A lysine on a loop just past the target's CDGSH motif sits where the antibody's two variable domains meet, within reach of both. The target is a CDGSH-type zinc-finger protein from Mucilaginibacter, or possibly one domain of it, and the binder is an antibody Fv. Every structure and binding effect here is computed by a model, not measured.

Target sequence: MEKTRLTINNNGSVKVDGDFEIVDAQGNVYGLQGRTVLSICRCGLSANKPFCDGSHKGHFEHDAIAFDLPPKKV

Starting design: VH: DVQLQESGPSLVKPSQTLSLTCSVTGDSVTRDGWSWIRKFPGNRLEYMGYVSVKGSAYYNPSLKSRISITRDTSKNQYYLDLNSVTTEDTATYYCANVKLDYWGQGTLVTVSA VL: DIVLTQSPATLSVTPGNSVSLSCRASQSVTDEFHWYQQKSHESPRLLIKYLDTRASGIPSRFRGRGRGTRFRLSINSVETEDFGMYFCQQSENDIYTFGGGTKLEIK

Predicted structure:
């Protein structure tokens, strides 16, 4: 079973690739028009929030290097 | 709307530094990232790099030792400096915003003895 | 680097017919994939951004699709103004790359 992949790009968005739904806080589903690949804004500047419109480019800086969260306590 | 205009020499000798200016009108150079792109004879496009709104520069690794992109906020301009040019650097040079939806007209730079 | 390979290099078409241009990436690209048109003596012009969204002022006969490493630009009912160069471009990381281009010319 293949997981939907979320990729955190340097200086960029969260890339979502797979079979997924996106819902608002009330549970209403965003219309994706058949998209299985899209980008979620991390920069706060998109005019199409929550989706990326490229506004992060040249504005948002983050060097995204994966790390382990601390272990859960027993 | 945003308009971009390249300026600089059309002929540069080998081993010299190629220096180009992009003049930005219709927006502040501090409110976007700004790119340089070149098109070689034979229609190959190469992204050279950009300067961010914070003034950080990001360069194509193939050019990293030779390229500098800077800006002057008081003149609303940004610049390309490409050191140690050879005839392989002959190309049309474009300035553009980082999203590549606004482009200058392009300026042909020939590197020849 | 993500290498973009466009095919065919040249595509001859009679106006009114439809065409499809291909771009293949050397590694997977998400939605950071775009198409540009460049006519003689003009700067590149953004056609399709983020896989399938037409840029402002682009006619509906232009459509983009693709996923992973394989991408296509379709032009339905080609018009004489559509002849020129077409480039794919990826912006997955800070340093973008372009395909080698497809020349669309009159048959």
């Amino acid at each position: 079973m293949e997981k939907t992949r979320l990729t955190i790009n340097n200086n960029g968005s969260v890339k979502v690739d797979g079979d997924f739904e996106i819902v608002d806080a009330q549970g209403n589903v965003y219309g994706l028009q058949g998209r299985t690949v899209l980008s979620i804004c991390r920069c706060g500047l998109s005019a199409n929030k929550p989706f990326c419109d490229g506004s992060h480019k040249g504005h948002f800086e983050h060097d995204a290097i994966a790390f382990d969260l601390p272990p859960k306590k027993v | 709307d945003v308009q971009l205009q390249e300026s600089g020499p059309s002929l540069v000798k080998p081993s010299q530094t190629l220096s180009l200016t992009c003049s930005v009108t219709g927006d502040s150079v501090t409110r976007d990232g700004w790119s340089w792109i070149r098109k070689f004879p034979g229609n190959r496009l190469e992204y050279m790099g950009y300067v961010s709104v914070k003034g950080s520069a990001y360069y194509n690794p193939s050019l990293k030792s030779r390229i500098s992109i800077t800006r002057d906020t008081s003149k609303n301009q940004y610049y390309l400096d490409l050191n140690s040019v050879t005839t392989e650097d002959t190309a049309t040079y474009y300035c553009a915003n980082v999203k590549l939806d606004y482009w200058g007209q392009g300026t042909l730079v020939t590197v020849s003895a | 680097d993500i290498v973009l390979t466009q095919s065919p290099a040249t595509l001859s078409v009679t106006p009114g017919n439809s065409v499809s241009l291909s771009c293949r990436a050397s590694q997977s690209v998400t939605d950071e994939f775009h198409w540009y048109q460049q006519k003689s003596h003009e700067s590149p012009r953004l056609l399709i951004k983020y896989l399938d969204t037409r840029a402002s002022g682009i006619p509906s006969r232009f459509r983009g699709r693709g996923r992973g490493t394989r991408f296509r630009l379709s032009i339905n009912s080609v018009e004489t103004e559509d002849f020129g160069m077409y480039f794919c471009q990826q912006s997955e990381n800070d340093i973008y790359t372009f395909g080698g281009g497809t020349k669309l010319e009159i048959k």

Numbering runs sequentially along each chain, with no antibody scheme applied. The starting sequence is the first working design.

For the heavy-chain Asp32His + Tyr58Asp + light-chain Asp31Ala + Ser91Pro variant, predicted affinity falls relative to the working design. Before mutation, heavy-chain Tyr58 hydrogen-bonds to target Glu61, light-chain Asp31 pairs with target Lys15, and light-chain Ser91 bonds to target Lys57. The variant cannot be placed reliably, so lost bonds and repulsion between the new aspartate and Glu61 are only possible causes.

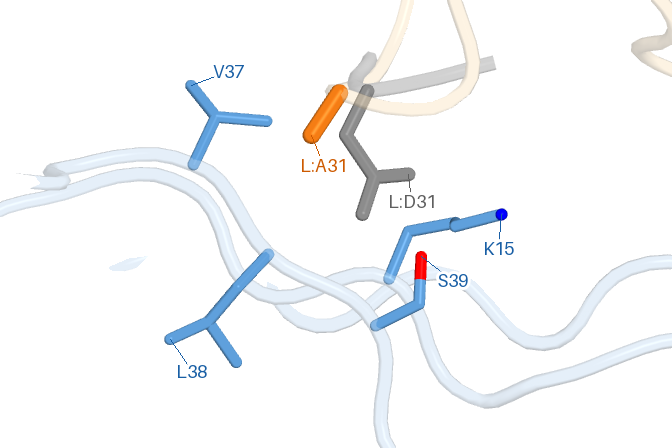
Light-chain Asp31Ala laid onto the earlier pose beside target Lys15, Leu38 and Ser39, with the old side chain gray, the new one orange and target residues blue. The close-ups each come from a single predicted structure, whose polar contacts are dashed; a bond that most other predictions lack is treated as absent in the text.

When heavy-chain Lys54Arg is applied, binding should stay about the same. The CDR-H2 lysine only grazes target His59 and Glu61, whereas arginine rests against Glu61. No salt bridge appears, which may explain why exchanging these bases matters little.

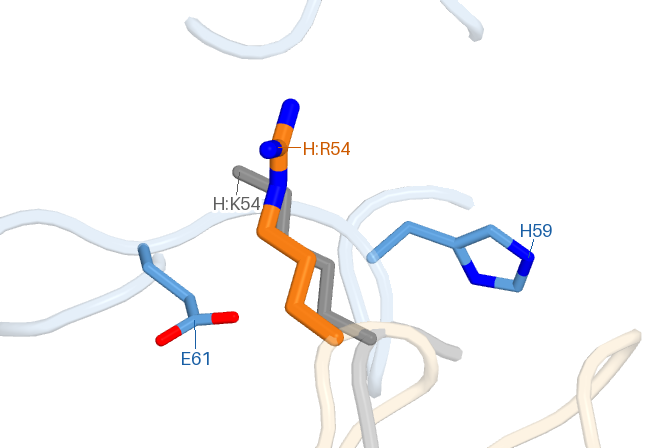
Heavy-chain Lys54Arg near target His59 and Glu61.

The binder is altered by light-chain Asp31Leu, and its predicted grip remains much as it was. This CDR-L1 position gives up its salt bridge to target Lys15 and hydrogen bonds to Ser39, lying instead against target Cys52 and Asp53. New packing may offset the lost polar contacts. The aspartate stays.

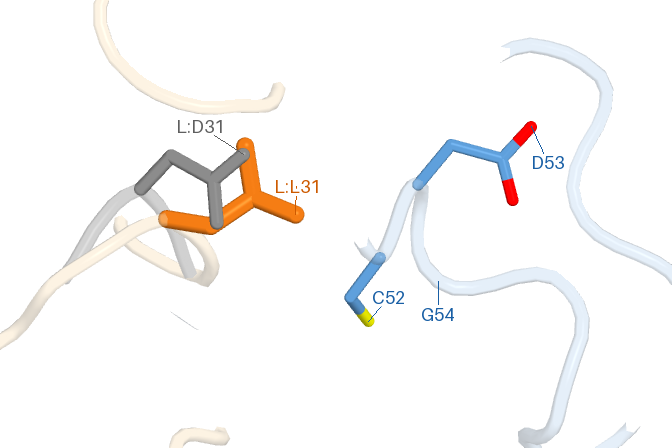
Light-chain Asp31Leu near target Cys52, Asp53 and Gly54, with the old binder laid onto the new pose.

Should heavy-chain Ser56Gly + Tyr58Phe + Leu100His + light-chain Tyr96Leu be adopted, the target is expected to be held far more weakly. Both CDR-H2 mutations, at 56 and 58, remove hydroxyls from residues that bond to target Glu61, while the other positions had little or no target contact. Leaving that carboxylate short of donors is a plausible cost, but no dependable pose confirms it.

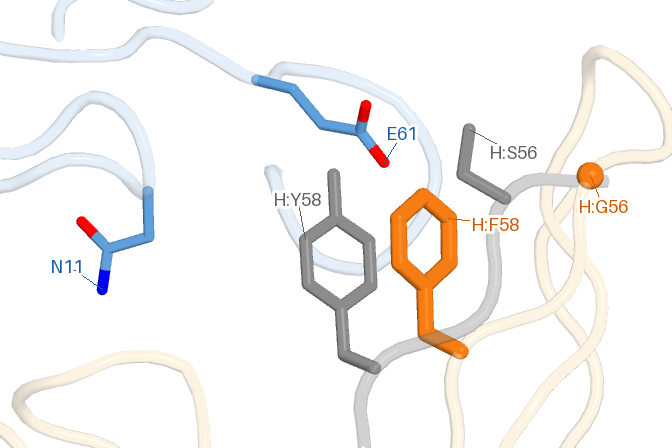
Heavy-chain Ser56Gly + Tyr58Phe near target Asn11 and Glu61.

Variant heavy-chain Val98Asp, predicted outcome: looser than the working design. The CDR-H3 valine lies against target Lys57. An aspartate might seem a natural partner for lysine, yet the model finds no settled complex. The position probably suits a nonpolar group, since a partly buried charge is costly to strip of water.

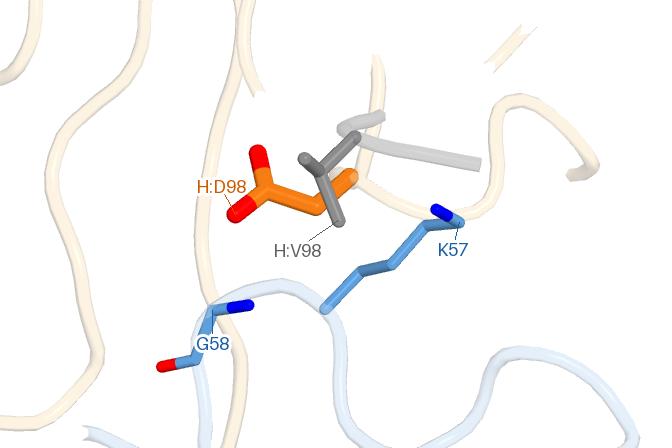
Heavy-chain Val98Asp beside target Lys57 and Gly58.

For the light-chain Tyr96Trp variant, computed affinity stays about level. The larger CDR-L3 ring presses on target Lys57, which tyrosine only brushed, and light-chain Tyr50 gains a bond to that lysine. Losses elsewhere, including the bond from heavy-chain Ser56 to target Glu61, may cancel the benefit. The mutation is not kept.

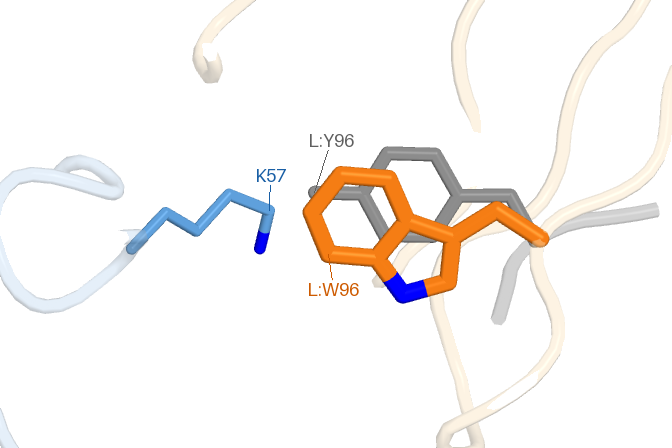
Light-chain Tyr96Trp beside target Lys57.

When light-chain Asp94Val is applied, predicted binding strengthens. This CDR-L3 position trades a hydrogen bond to target Asn11 for packing against Asn10 and Asn11. Heavy-chain Tyr50 now bonds to Asn11, and heavy-chain Tyr58 settles against target Asn11 and Glu61, so the gain may reflect a closer fit around this loop. The variant becomes the working design.

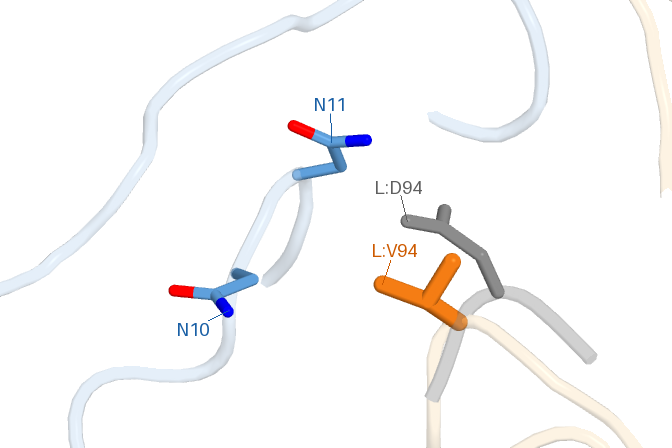
Light-chain Asp94Val near target Asn10 and Asn11.

The binder is altered by heavy-chain Lys99Gln + light-chain Thr30Ser, and its modelled grip tightens. In CDR-H3, glutamine bonds to the backbone of target Gly54 and leans on Lys57, where lysine made only glancing contact. In CDR-L1, serine keeps threonine's contacts with target Val37, Leu38 and Ser39 but leaves Lys15. Removing a positive charge near Lys57 may help, though neither mutation is tested alone. Both carry forward.

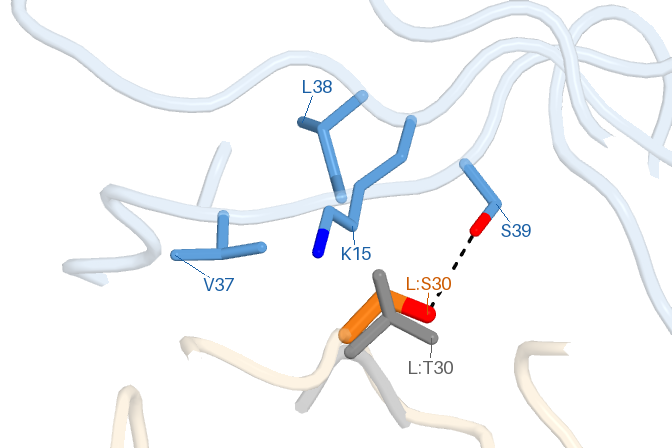
Light-chain Thr30Ser among target Lys15, Val37, Leu38 and Ser39.

Should heavy-chain Ser52Thr + Gln99Lys + light-chain Ser28Arg + Val94Asp be adopted, the target is predicted to be held more tightly. Light-chain Arg28 turns serine's hydrogen bond with target Asp17 into a salt bridge and also reaches Thr36. Heavy-chain Thr52 keeps the bond to target Glu61 and adds packing against it and Gly58.

The other mutations undo earlier ones: heavy-chain Lys99 loses the bond to target Gly54, while light-chain Asp94 bonds to target Asn11 and now pairs with Lys57. The new charge pairs could explain the gain, but credit cannot be divided. All four enter the working design.

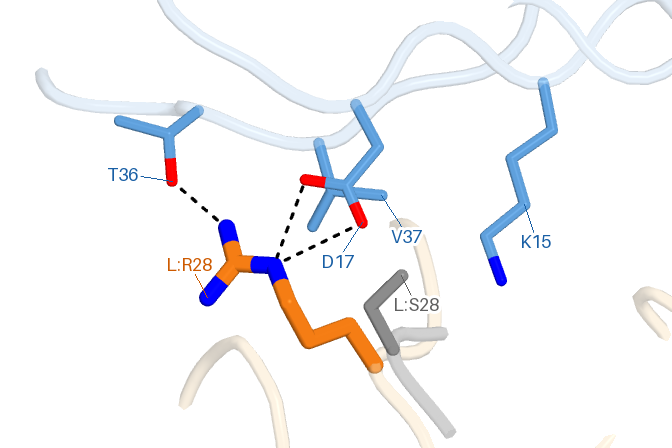
Light-chain Ser28Arg beside target Lys15, Asp17, Thr36 and Val37.

Variant heavy-chain Lys54Asp + Tyr58Asn + light-chain Glu92Ser, predicted outcome: much looser than the working design. Heavy-chain Asn58 bonds to target Asn11 but lacks tyrosine's hold on Glu61, and heavy-chain Tyr50 loses its own bond to Asn11. Light-chain Ser92 makes a backbone bond to target Asn9 but forfeits the Lys15 salt bridge. Heavy-chain Asp54 finds no lasting partner. Losses on both chains probably add up.

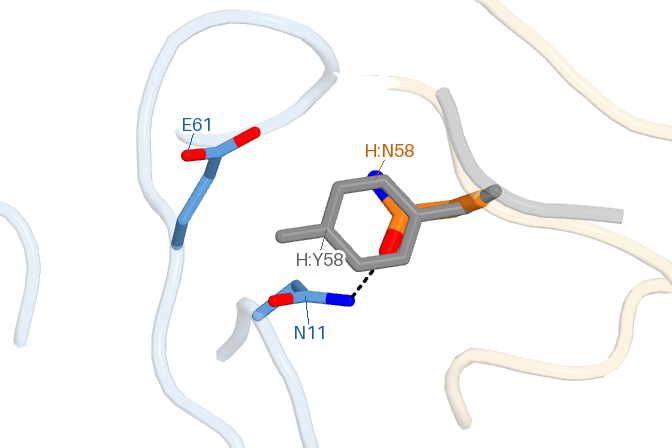
Heavy-chain Tyr58Asn near target Asn11 and Glu61.

For the light-chain Glu32Asp + Tyr50Phe + Glu92Asp variant, predicted affinity rises. Light-chain Asp32 forms a salt bridge with target Lys57, where glutamate had bonded to Ser39. Light-chain Phe50, in CDR-L2, still lies against target Asp53 without tyrosine's hydrogen bond. Light-chain Asp92 retains the salt bridge to target Lys15 and adds a backbone bond to Asn9. The shorter acids may fit the spacing better. The set is kept whole.

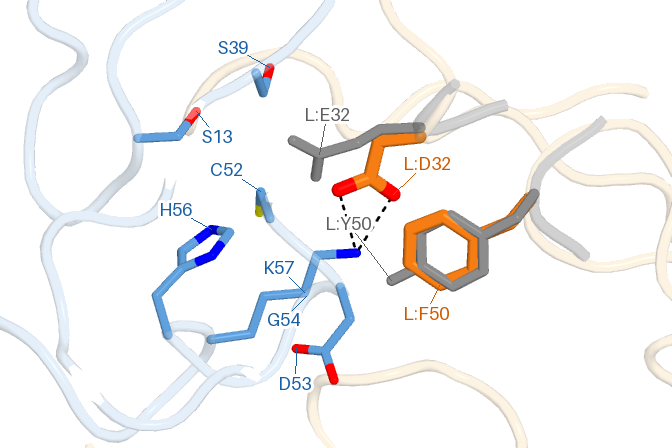
Light-chain Glu32Asp + Tyr50Phe near target Ser39, Asp53 and Lys57.

When heavy-chain Arg31His + Thr52Asn + Tyr58His + light-chain Asp94Tyr is applied, binding is expected to weaken. Heavy-chain His31 loses the backbone bond to target His59. Heavy-chain Asn52 still bonds to target Glu61, but heavy-chain His58 merely rests against it. Light-chain Tyr94 makes no steady contact, and target Asn11 loses its partners on both chains, a likely part of the cost.

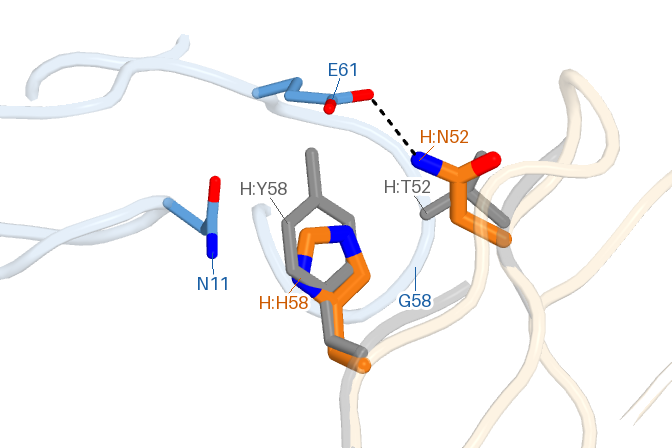
Heavy-chain Thr52Asn + Tyr58His near target Asn11, Gly58 and Glu61.

The binder is altered by light-chain Asp31Ser + Asn93Glu + Tyr96Leu, and its computed grip loosens. In the working design, light-chain Asp31 now forms a salt bridge with target Arg35, which serine cannot replace. The CDR-L3 positions lose only faint contacts with target Asn9 and Lys57. The missing charge pair is the clearest candidate, though effects on loop shape are possible.

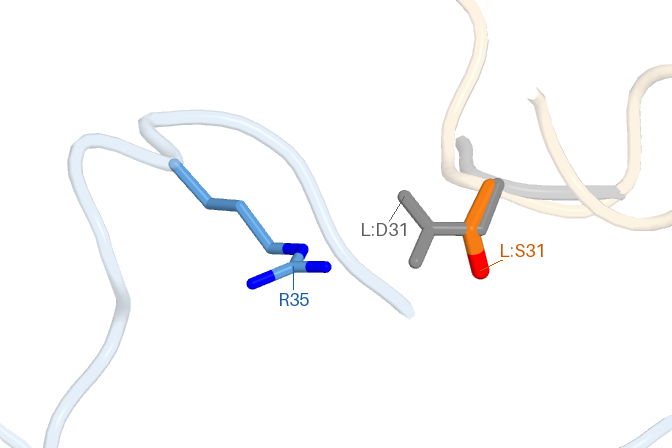
Light-chain Asp31Ser beside target Arg35.

Should heavy-chain Val53Ser + Tyr58Leu + Lys99Gln + light-chain Asp92Glu be adopted, the target is predicted to be held far more weakly. Heavy-chain Ser53 adds hydrogen bonds to target Gly58 and His59, and heavy-chain Gln99 bonds to target Gly54 again. However, heavy-chain Leu58 leaves target Glu61, heavy-chain Tyr50 releases target Asn11, and light-chain Glu92 drops the backbone bond to target Asn9. The added bonds apparently cannot repay these losses.

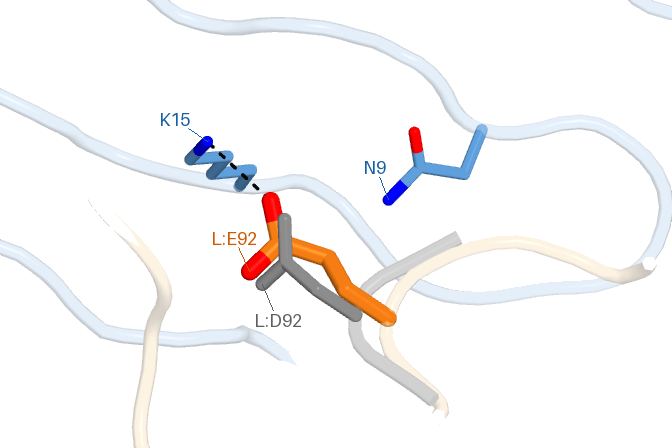
Light-chain Asp92Glu near target Asn9 and Lys15.

Variant heavy-chain Gly33Pro + Tyr50Phe + Ser56Gly + Tyr58Ile, predicted outcome: much looser than the working design. Proline and phenylalanine gain packing against target Gly58, and isoleucine still touches target Asn11. Gone are the hydrogen bonds from heavy-chain Tyr50 to Asn11 and from heavy-chain Ser56 and Tyr58 to target Glu61. Nonpolar contact seems a poor substitute for hydroxyls on this polar patch.

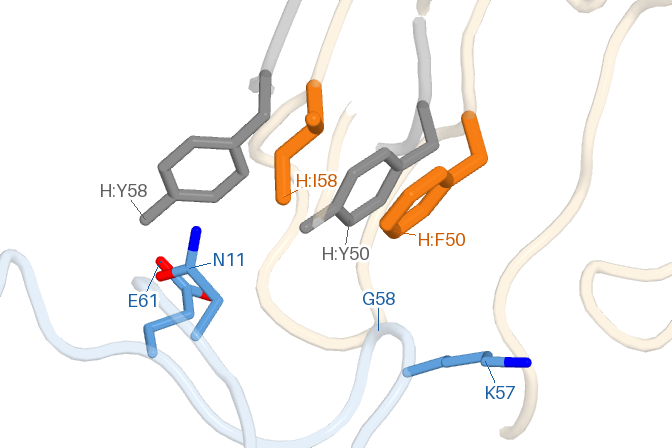
Heavy-chain Tyr50Phe + Tyr58Ile among target Asn11, Lys57, Gly58 and Glu61.

For the light-chain Asp31Leu + Asp32Gln variant, modelled affinity falls. The salt bridges to target Arg35 and Lys57 disappear, with leucine skimming Arg35 and glutamine lying against target Cys52. Light-chain Asp31Leu alone was neutral in the starting design, so the cost may come from its neighbour or from the aspartate's newer role at Arg35.

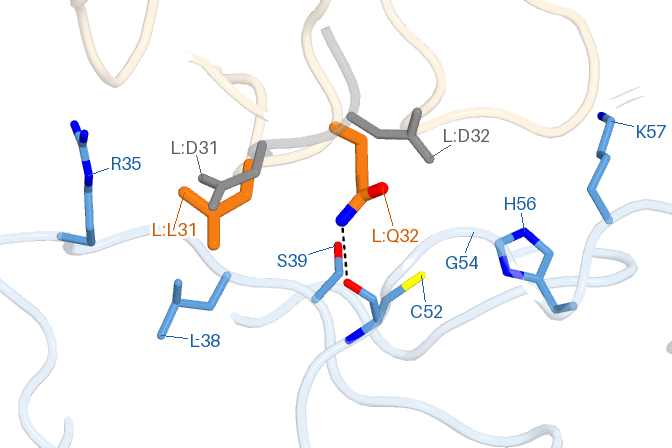
Light-chain Asp31Leu + Asp32Gln near target Arg35, Cys52 and Lys57.

When heavy-chain Thr52Val is applied, predicted binding persists about unchanged. Valine has nearly threonine's shape and preserves the packing against target Gly58 and Glu61. The hydrogen bond to Glu61 goes, as does that from light-chain Asp94 to target Asn11. Shape appears to matter more here than the hydroxyl. Threonine stays.

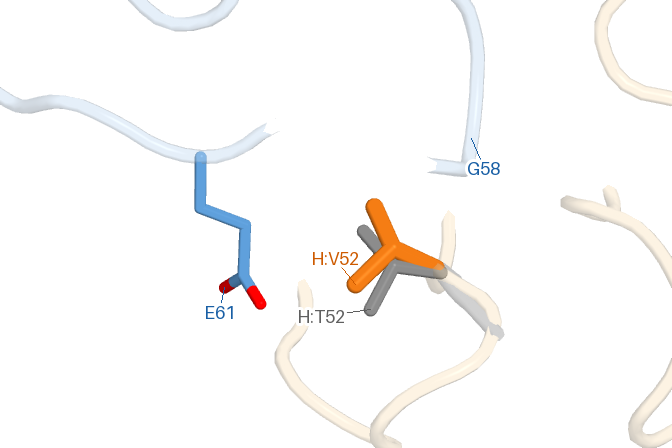
Heavy-chain Thr52Val beside target Gly58 and Glu61.

The best design overall is the last working design, predicted to bind far better than the start. Its net mutations are heavy-chain Ser52Thr + light-chain Ser28Arg + Thr30Ser + Glu32Asp + Tyr50Phe + Glu92Asp.

Final design: VH: DVQLQESGPSLVKPSQTLSLTCSVTGDSVTRDGWSWIRKFPGNRLEYMGYVTVKGSAYYNPSLKSRISITRDTSKNQYYLDLNSVTTEDTATYYCANVKLDYWGQGTLVTVSA VL: DIVLTQSPATLSVTPGNSVSLSCRASQRVSDDFHWYQQKSHESPRLLIKFLDTRASGIPSRFRGRGRGTRFRLSINSVETEDFGMYFCQQSDNDIYTFGGGTKLEIK

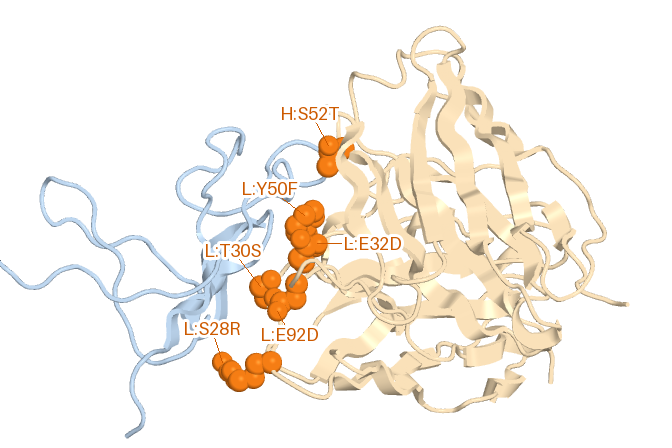
The final complex, with the target pale blue, the binder pale orange and side chains that differ from the start as orange spheres.

On the light chain, the predictions favor charges that complement the target's: arginine at 28 for target Asp17, and aspartates at 31, 32 and 92 for target Arg35, Lys57 and Lys15 respectively. That support comes from grouped mutations. Light-chain position 94 can meet target Asn11 with valine or aspartate, depending on the surrounding sequence.

On the heavy chain, they favor the hydroxyls of Tyr50, Ser56 and Tyr58 around target Asn11 and Glu61, a small branched residue at 52, and valine over aspartate at 98 against target Lys57. Every variant replacing heavy-chain Tyr58 is predicted to bind worse, although none changes it alone. The predictions argue against removing these hydroxyls, neutralizing the CDR-L1 aspartates together, or adding an acid simply because a target lysine is close.